Student: How does the starting design sit on its target, the DUF6894 domain-containing protein from Bradyrhizobium?

Target sequence: MSRYFFHVVGGDREYRDDNGLRFDSSQDAAAHAAKIAAELAQDGDQYRGFAVVVTDEDDRELKRVFVKLTEASS

Starting antibody Fv: VH: QVQLQQPGAELVKPGASVKLSCKASGYTSTLDIDHWVKQRPGHGLEWIGEIYPSVDDTNYNEKIQKKATLTADKSSSTAFMQLSSLTSEDSAVYYCARRRHFSFDIVWGAGTTVTVSS VL: DILLTQSPAILSVSPGERVSFSCRASQSVSSYLHWYQQRTNGSPRLLIKYATKLVSGIPSRFSGSGSGTDFTLSINSVESEDIANYYCQQTEDYPYTFGSGTKLEIK

Backbone model:
């Protein structure tokens, strides 16, 4: 198991994960990041253009999962 | 600031089940994680498990023999713990605690005292 | 499971004295070690997160140090309101575990 960090980034904004979570593989961490991105997509337009960035303990980017929002009807 | 509301006491009979609630008030995040902790006199603090409702993830302390089932209702910002097949060993104070995804900024409820008595 | 050993079980000091609480982990927890205060009939209150980081709203007389396996919580000038039990907790690996606690008494 290794510890992976799930940062939320967009434009000039970065919300860094100081805690992290342990997973058996980077594939499991990427799946977790996808769930976070999906939850952020349901939280209105405030995360438009954001991504969940998965890093290891050395801050090496392993995966980037974009928040995909549905356009609001007008 | 987030506050966690727990019922003060539950009196239950051996063999029954109880469902404990932990309702958050104040500002919460969709990425908050709820923890549950047991405290018996003379046995210290024992981590039961955590639930991360945003990603439908739950982690349990396997040493507790799956006594507890954690659930959550995101719309009401309420976490639940069901304790089954109660015995006198389950008489304790049960705390809920909530932390942020990004940092260990954890707040605690006042705890629910569960008494298992015939 | 990672065992956290707290020593001593009881500390008895006079007001204004410096006191230190010890927590030793059975294996490295890096900096994933947190300190709590619990007063009689109260719930745990987070004092220090990640071994050394003072939580907002906690008096500056509290501090934490250490990493890996040996950790210390300190109060540089004990006040009467500090009478409580003090616990360490590790969140490096599942299951998360707590130390057995140290009771602070004021003479």
């Amino acid at each position: 198991m290794s510890r992976y960090f799930f940062h939320v980034v967009g434009g000039d904004r970065e919300y860094r994960d100081d805690n992290g979570l342990r997973f058996d593989s980077s594939q499991d961490a990427a799946a977790h990041a996808a769930k976070i991105a999906a939850e952020l997509a349901q939280d209105g337009d405030q995360y438009r253009g954001f991504a969940v960035v998965v890093t290891d303990e050395d801050d090496r980017e392993l995966k980037r999962v974009f928040v995909k929002l549905t356009e609001a009807s007008s | 600031q987030v506050q966690l509301q727990q019922p003060g006491a539950e009196l239950v009979k051996p063999g029954a089940s109880v469902k404990l609630s932990c309702k958050a008030s104040g500002y919460t995040s969709t990425l908050d994680i709820d923890h549950w902790v047991k405290q018996r006199p003379g046995h210290g603090l024992e981590w039961i498990g955590e639930i991360y409702p945003s990603v439908d993830d739950t982690n349990y302390n396997e040493k507790i023999q799956k006594k507890a089932t954690l659930t959550a209702d995101k719309s009401s910002s309420t976490a639940f713990m069901q304790l089954s097949s109660l015995t006198s060993e389950d008489s304790a104070v049960y705390y809920c605690a909530r932390r942020r995804h990004f940092s260990f900024d954890i707040v605690w409820g006042a705890g629910t005292t569960v008494t298992v008595s015939s | 499971d990672i065992l956290l050993t707290q020593s001593p079980a009881i500390l008895s000091v006079s007001p204004g004295e410096r006191v230190s609480f010890s927590c030793r982990a059975s294996q490295s927890v890096s900096s994933y070690l947190h300190w709590y205060q619990q007063r009689t009939n109260g719930s745990p209150r987070l004092l220090i997160k990640y071994a050394t980081k003072l939580v907002s709203g906690i008096p500056s007389r509290f501090s934490g140090s250490g990493s890996g396996t040996d950790f210390t919580l300190s109060i540089n000038s004990v006040e009467s309101e500090d009478i409580a039990n003090y616990y360490c907790q590790q969140t490096e690996d599942y299951p998360y575990t707590f130390g057995s606690g140290t009771k602070l008494e004021i003479k």

Tutor: Numbering each chain sequentially, heavy-chain CDR-H1 and CDR-H2 lie along the target helix bearing His32, Lys35, Ile36 and Glu39. Heavy-chain Phe102, in CDR-H3, rests against target Val8, Tyr15, Arg16 and Asp17. The light chain meets target Arg3, Asp18, Asn19 and Arg22. All structures and effects on binding here come from computation, not experiment.

Student: What comes of heavy-chain phenylalanine 102 to arginine with light-chain aspartate 93 to tryptophan?

Tutor: The design underperforms in silico and cannot be placed reliably. Losing the ring against target Val8 and Tyr15, or the light-chain salt bridge to target Arg22, could be responsible. We keep the start as the working design.

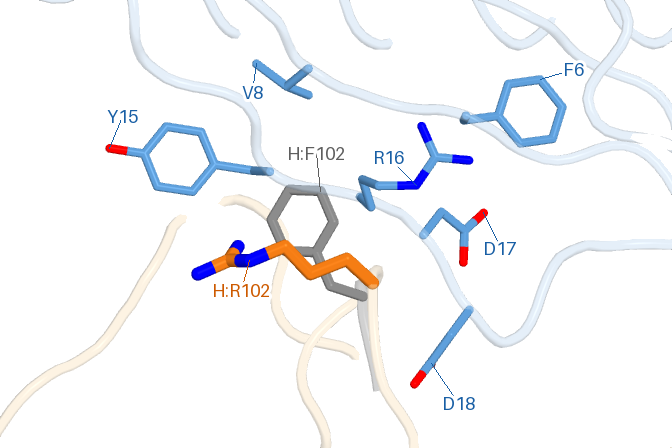
Heavy-chain phenylalanine 102 to arginine near target Val8, Tyr15 and Asp17, with the old side chain gray, the new one orange and target residues blue. The close-ups each come from a single predicted structure, whose polar contacts are dashed; only those that persist from model to model count as bonds in the text.

Student: And heavy-chain serine 103 to threonine with phenylalanine 104 to tryptophan?

Tutor: This pair outperforms the start by a wide margin in silico and becomes the working design. Heavy-chain Thr103 grazes target Asp18 and Asn19, where serine had no stable contact, while heavy-chain Trp104 only brushes Asn19, as phenylalanine did. Heavy-chain His101 gains contact with target Asp17. Such small changes hardly explain the gain; perhaps the bulkier residues steady CDR-H3.

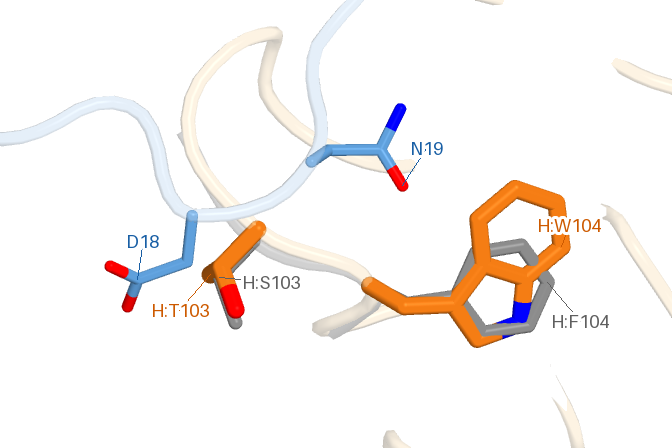
Heavy-chain serine 103 to threonine and phenylalanine 104 to tryptophan, with target Asp18 and Asn19.

Student: What about heavy-chain serine 54 to glutamate and threonine 103 to leucine?

Tutor: They are expected to hurt badly, and no dependable pose emerges. Heavy-chain Ser54 lies against target Glu39, so glutamate may bring repulsion, while leucine may fit poorly beside the polar target Asp18 and Asn19.

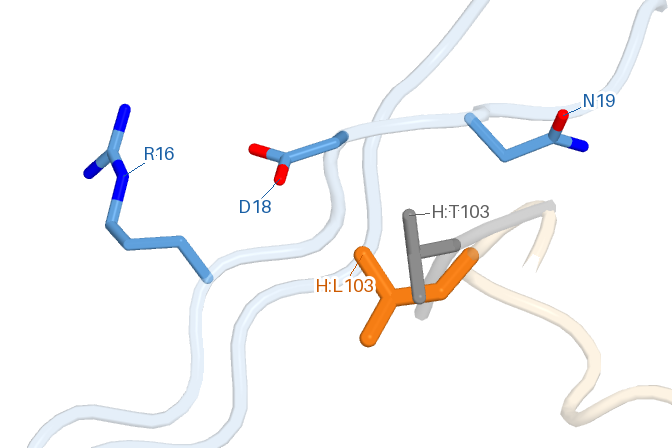
Heavy-chain threonine 103 to leucine, overlaid on the earlier pose near target Arg16, Asp18 and Asn19.

Student: Suppose we change heavy-chain leucine 31 to phenylalanine and light-chain tyrosine 32 to histidine?

Tutor: The design underperforms severely in silico, with its placement uncertain. Heavy-chain Leu31 nestles against target Ile36 and Leu40, where a rigid ring might not fit. Light-chain Tyr32 hydrogen-bonds to target Arg3 and the Asn19 backbone, and the shorter histidine may fall short.

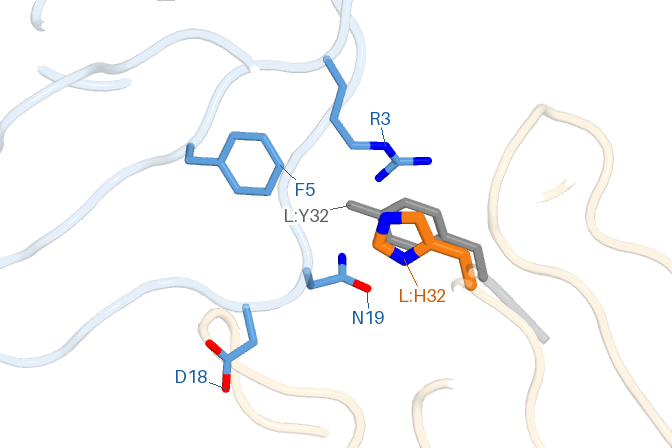
Light-chain tyrosine 32 to histidine, with target Arg3 and Asn19.

Student: How about heavy-chain arginine 99 to histidine and arginine 100 to valine?

Tutor: Predicted binding is about the same, so the working design stays. Heavy-chain Arg99 only skims target Asn19 and Leu21, histidine skims just Asn19, and neither residue at heavy-chain 100 holds a contact. The pose shifts, with heavy-chain Ser29 and Thr30 forming hydrogen bonds to target Glu39 as Thr30 loses its bond to target Asp43.

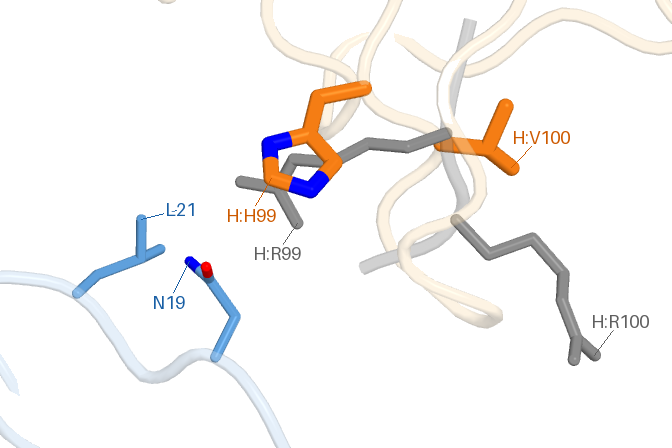
Heavy-chain arginine 99 to histidine and arginine 100 to valine, with target Asn19 and Leu21.

Student: What of heavy-chain threonine 30 to leucine and tryptophan 104 to histidine, plus light-chain tyrosine 32 to arginine?

Tutor: Together they are expected to hurt greatly, leaving no trustworthy pose. Leucine cannot make the hydroxyl's hydrogen bond to target Asp43, histidine shrinks a side chain bordering target Asn19, and arginine puts positive charge near target Arg3. Any of these could contribute.

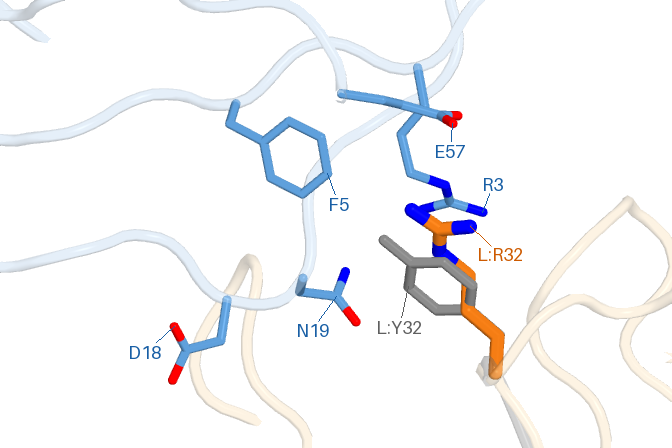
Light-chain tyrosine 32 to arginine, overlaid on the earlier pose near target Arg3 and Asn19.

Student: And heavy-chain serine 54 to glycine and valine 55 to phenylalanine, with light-chain glutamate 92 to aspartate?

Tutor: This outperforms the working design in silico and replaces it. Valine touched target His32 and Lys35; the broader ring also covers Ile36 and Glu39, while glycine largely withdraws from Glu39. Heavy-chain Asp57 gains a salt bridge to target Lys35. Light-chain Asp92 keeps the salt bridges to target Arg3 and Arg22 and adds a backbone hydrogen bond to Arg22. These gains apparently outweigh contacts lost by heavy-chain Thr30 and His101, though no substitution can take sole credit.

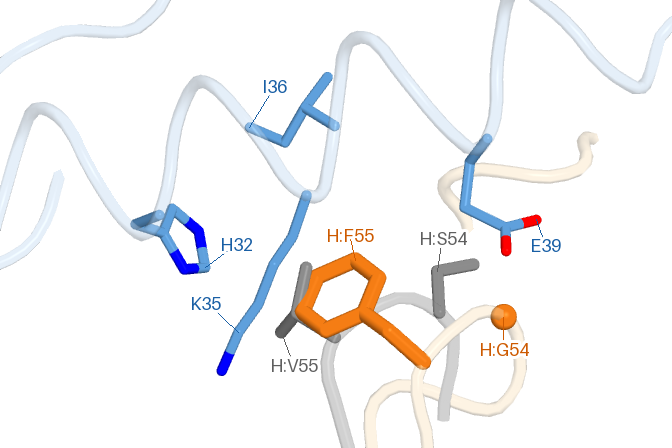
Heavy-chain valine 55 to phenylalanine and serine 54 to glycine, with target His32, Lys35, Ile36 and Glu39.

Student: What happens with heavy-chain threonine 30 to isoleucine and phenylalanine 55 to aspartate?

Tutor: The design falls well short, underperforming in silico. Aspartate forms a salt bridge with target Lys35, but gives up the ring's coverage and sits near the like-charged target Glu39. Isoleucine touches Glu39 without threonine's hydrogen bond, and the framework's heavy-chain Lys74 loses its salt bridge there.

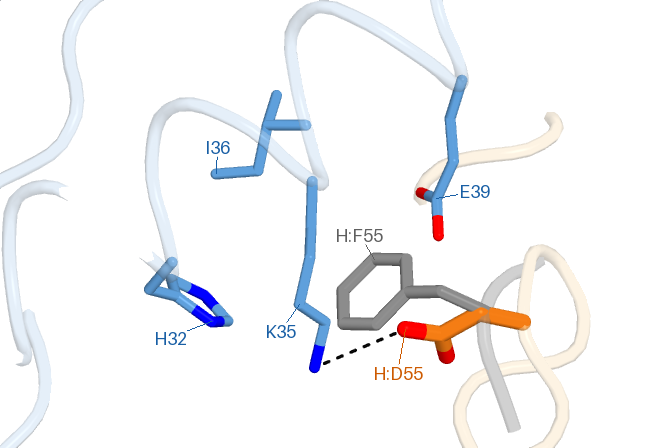
Heavy-chain phenylalanine 55 to aspartate, with target His32, Lys35, Ile36 and Glu39.

Student: And heavy-chain leucine 31 to valine and phenylalanine 55 to arginine, with light-chain tyrosine 50 to arginine?

Tutor: These are expected to hurt considerably. Heavy-chain Arg55 pairs with target Glu39 as heavy-chain Lys74 loses that pairing, and it leaves target His32 and Ile36. Valine also leaves Ile36, and light-chain Arg50 trades tyrosine's hydrogen bond to target Asn19 for one to the Asp18 backbone. Neither charge seems to make up for the ring at heavy-chain 55.

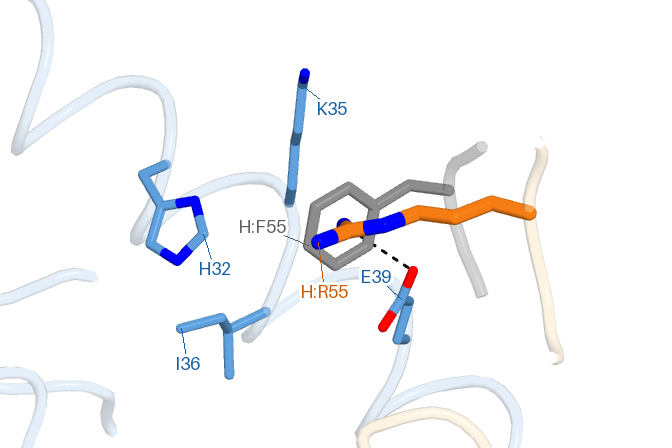
Heavy-chain phenylalanine 55 to arginine, with target His32, Lys35, Ile36 and Glu39.

Student: What about heavy-chain phenylalanine 55 to methionine and phenylalanine 102 to histidine, with light-chain aspartate 92 to glutamate?

Tutor: In silico, this underperforms by a long way. On the target helix, methionine retains only Lys35. Histidine keeps target Asp17 and bonds backbone to backbone with Asp18 and Asn19, but lets go of Val8, Tyr15 and Arg16. Glutamate loses the backbone bond to target Arg22. Reduced packing at both heavy-chain sites is a plausible cause.

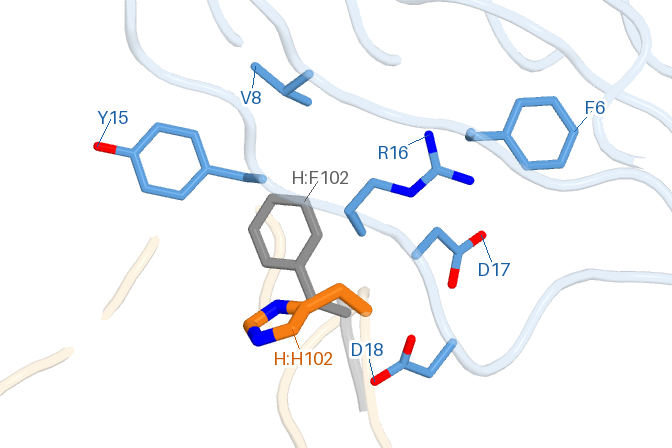
Heavy-chain phenylalanine 102 to histidine, with target Val8, Tyr15, Arg16, Asp17 and Asp18.

Student: How do heavy-chain tyrosine 52 to proline and light-chain tyrosine 50 to phenylalanine fare?

Tutor: They are expected to hurt. Proline abandons target His32, and nearby heavy-chain Phe55 loses both His32 and Lys35. Light-chain Phe50 still lies against target Asp18 and Asn19 but lacks the hydroxyl to hydrogen-bond with Asn19. Gains elsewhere, including heavy-chain Leu31 reaching target Tyr15, apparently don't compensate.

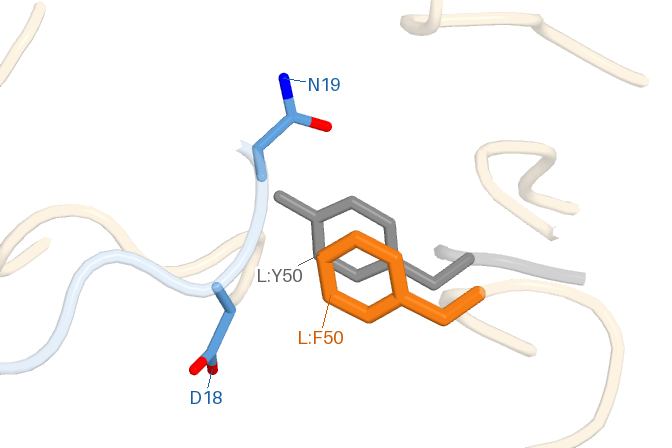
Light-chain tyrosine 50 to phenylalanine, with target Asp18 and Asn19.

Student: And heavy-chain serine 29 to aspartate with light-chain aspartate 93 to tyrosine?

Tutor: The pair is expected to help, giving a new working design. Light-chain Asp93 merely rested against target Arg22 in the preceding working design; tyrosine adds a hydrogen bond and offers a ring, a common partner for arginine. Neither residue at heavy-chain 29 holds a contact, so tyrosine is the likelier contributor. Tryptophan at light-chain 93 came with the loss of heavy-chain Phe102, so it says little about rings here.

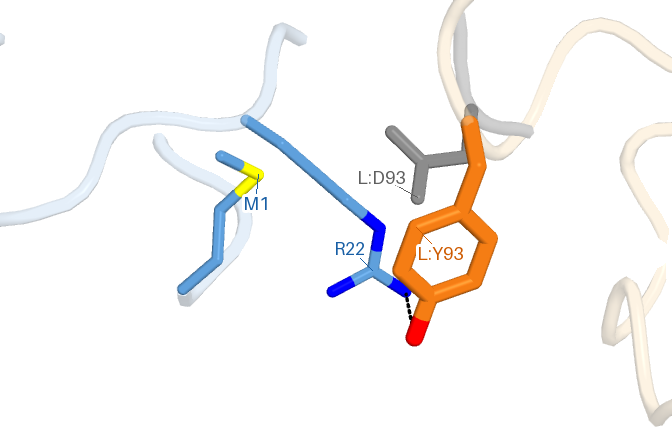
Light-chain aspartate 93 to tyrosine, with target Met1 and Arg22.

Student: What does heavy-chain aspartate 34 to methionine do alongside tyrosine 52 to tryptophan?

Tutor: The combination underperforms in silico. Tryptophan keeps target His32 and adds Leu21, while heavy-chain Phe102 loses target Arg16 but gains a backbone bond to Asn19. Heavy-chain 34 has no lasting target contact either way, so the contacts give no clear explanation.

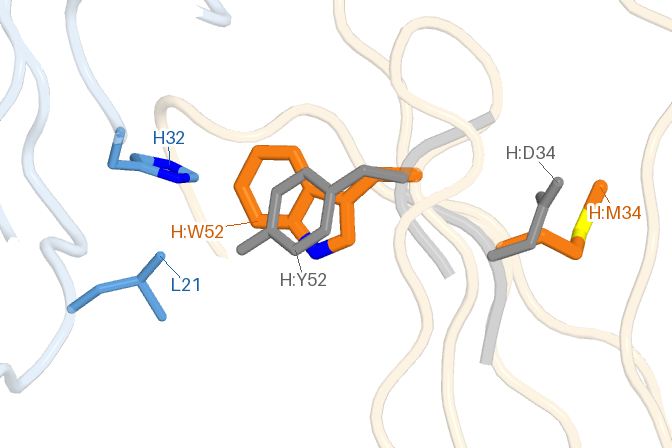
Heavy-chain tyrosine 52 to tryptophan and aspartate 34 to methionine, with target Leu21 and His32.

Student: And heavy-chain histidine 101 to lysine and phenylalanine 102 to aspartate, with light-chain tyrosine 96 to leucine?

Tutor: That is expected to hurt a great deal. Lysine preserves the hydrogen bond to the target Phe6 backbone and adds a salt bridge to target Asp17. Aspartate keeps the backbone bond to target Asp18 but loses all the ring's packing, probably the main cost. Leucine drops a faint contact with target Leu21.

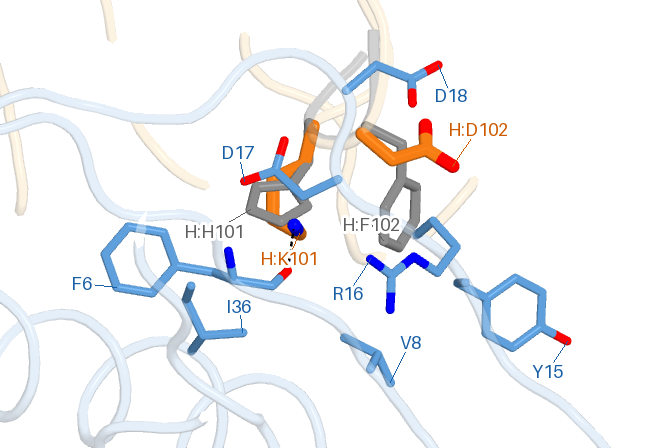
Heavy-chain phenylalanine 102 to aspartate and histidine 101 to lysine, with target Phe6, Val8, Tyr15, Asp17 and Asp18.

Student: What about heavy-chain arginine 100 to threonine and light-chain valine 55 to glutamate?

Tutor: The design roughly ties in silico and is not carried forward. Neither position engages the target steadily, before or after. Heavy-chain Phe102 loses target Arg16 and Asp17, which suggests its remaining contacts, Val8 and Tyr15 among them, matter more.

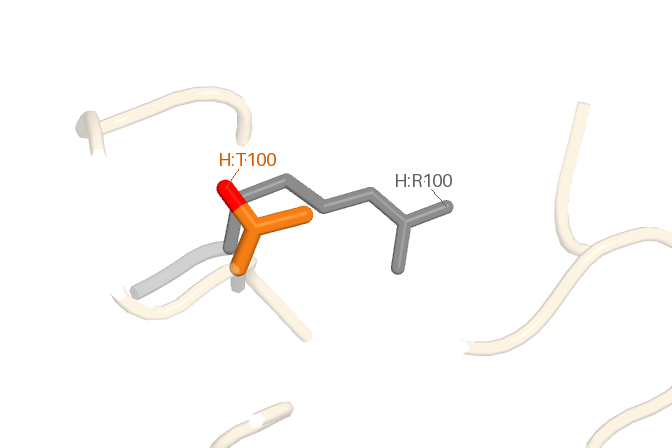
Heavy-chain arginine 100 to threonine, with no target residue near enough to draw.

Student: And heavy-chain tyrosine 52 to tryptophan with aspartate 56 to glycine?

Tutor: No real change is expected, and the working design stands. Tryptophan again touches target Leu21 and His32, while heavy-chain 56 stays clear of the target. Tryptophan therefore seems tolerated, pointing to heavy-chain Met34 as the earlier problem, unless glycine is masking a cost.

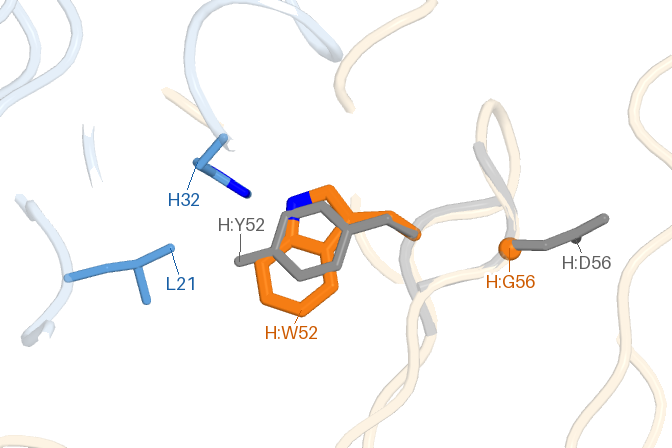
Heavy-chain tyrosine 52 to tryptophan and aspartate 56 to glycine, with target Leu21 and His32.

Student: Which design is best overall?

Tutor: The one carrying heavy-chain Asp29, Gly54, Phe55, Thr103 and Trp104 with light-chain Asp92 and Tyr93. It far outperforms the start in silico, and its interface is modelled with confidence.

Final design: VH: QVQLQQPGAELVKPGASVKLSCKASGYTDTLDIDHWVKQRPGHGLEWIGEIYPGFDDTNYNEKIQKKATLTADKSSSTAFMQLSSLTSEDSAVYYCARRRHFTWDIVWGAGTTVTVSS VL: DILLTQSPAILSVSPGERVSFSCRASQSVSSYLHWYQQRTNGSPRLLIKYATKLVSGIPSRFSGSGSGTDFTLSINSVESEDIANYYCQQTDYYPYTFGSGTKLEIK

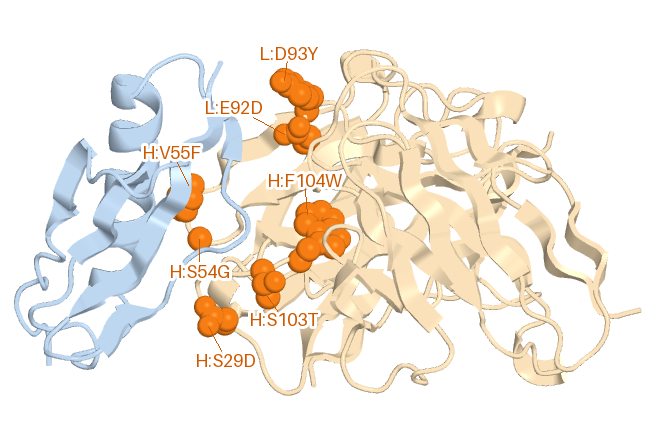
The whole final complex, with the target pale blue, the binder pale orange and side chains that differ from the start as orange spheres.

Student: What does this target want from a binder?

Tutor: Since substitutions come in groups, individual preferences are inferences. The predictions favor phenylalanine at heavy-chain 102 against target Val8 and Tyr15, with heavy-chain Thr103 and Trp104 alongside. On the target helix, they favor large rings at heavy-chain 52 and 55 by His32, heavy-chain Leu31 against Ile36 and Leu40, and heavy-chain Asp57 and Lys74 pairing with Lys35 and Glu39. They also favor light-chain Tyr32 and Tyr50 hydrogen-bonding to target Asn19, light-chain Asp92 bridging target Arg3 and Arg22, and light-chain Tyr93 against Arg22.

Heavy-chain 100 appears tolerant of change. The predictions argue against acidic side chains at heavy-chain 54 or 55 near target Glu39, greasy replacements for heavy-chain Thr30, and giving up the key aromatic rings, even for a new salt bridge.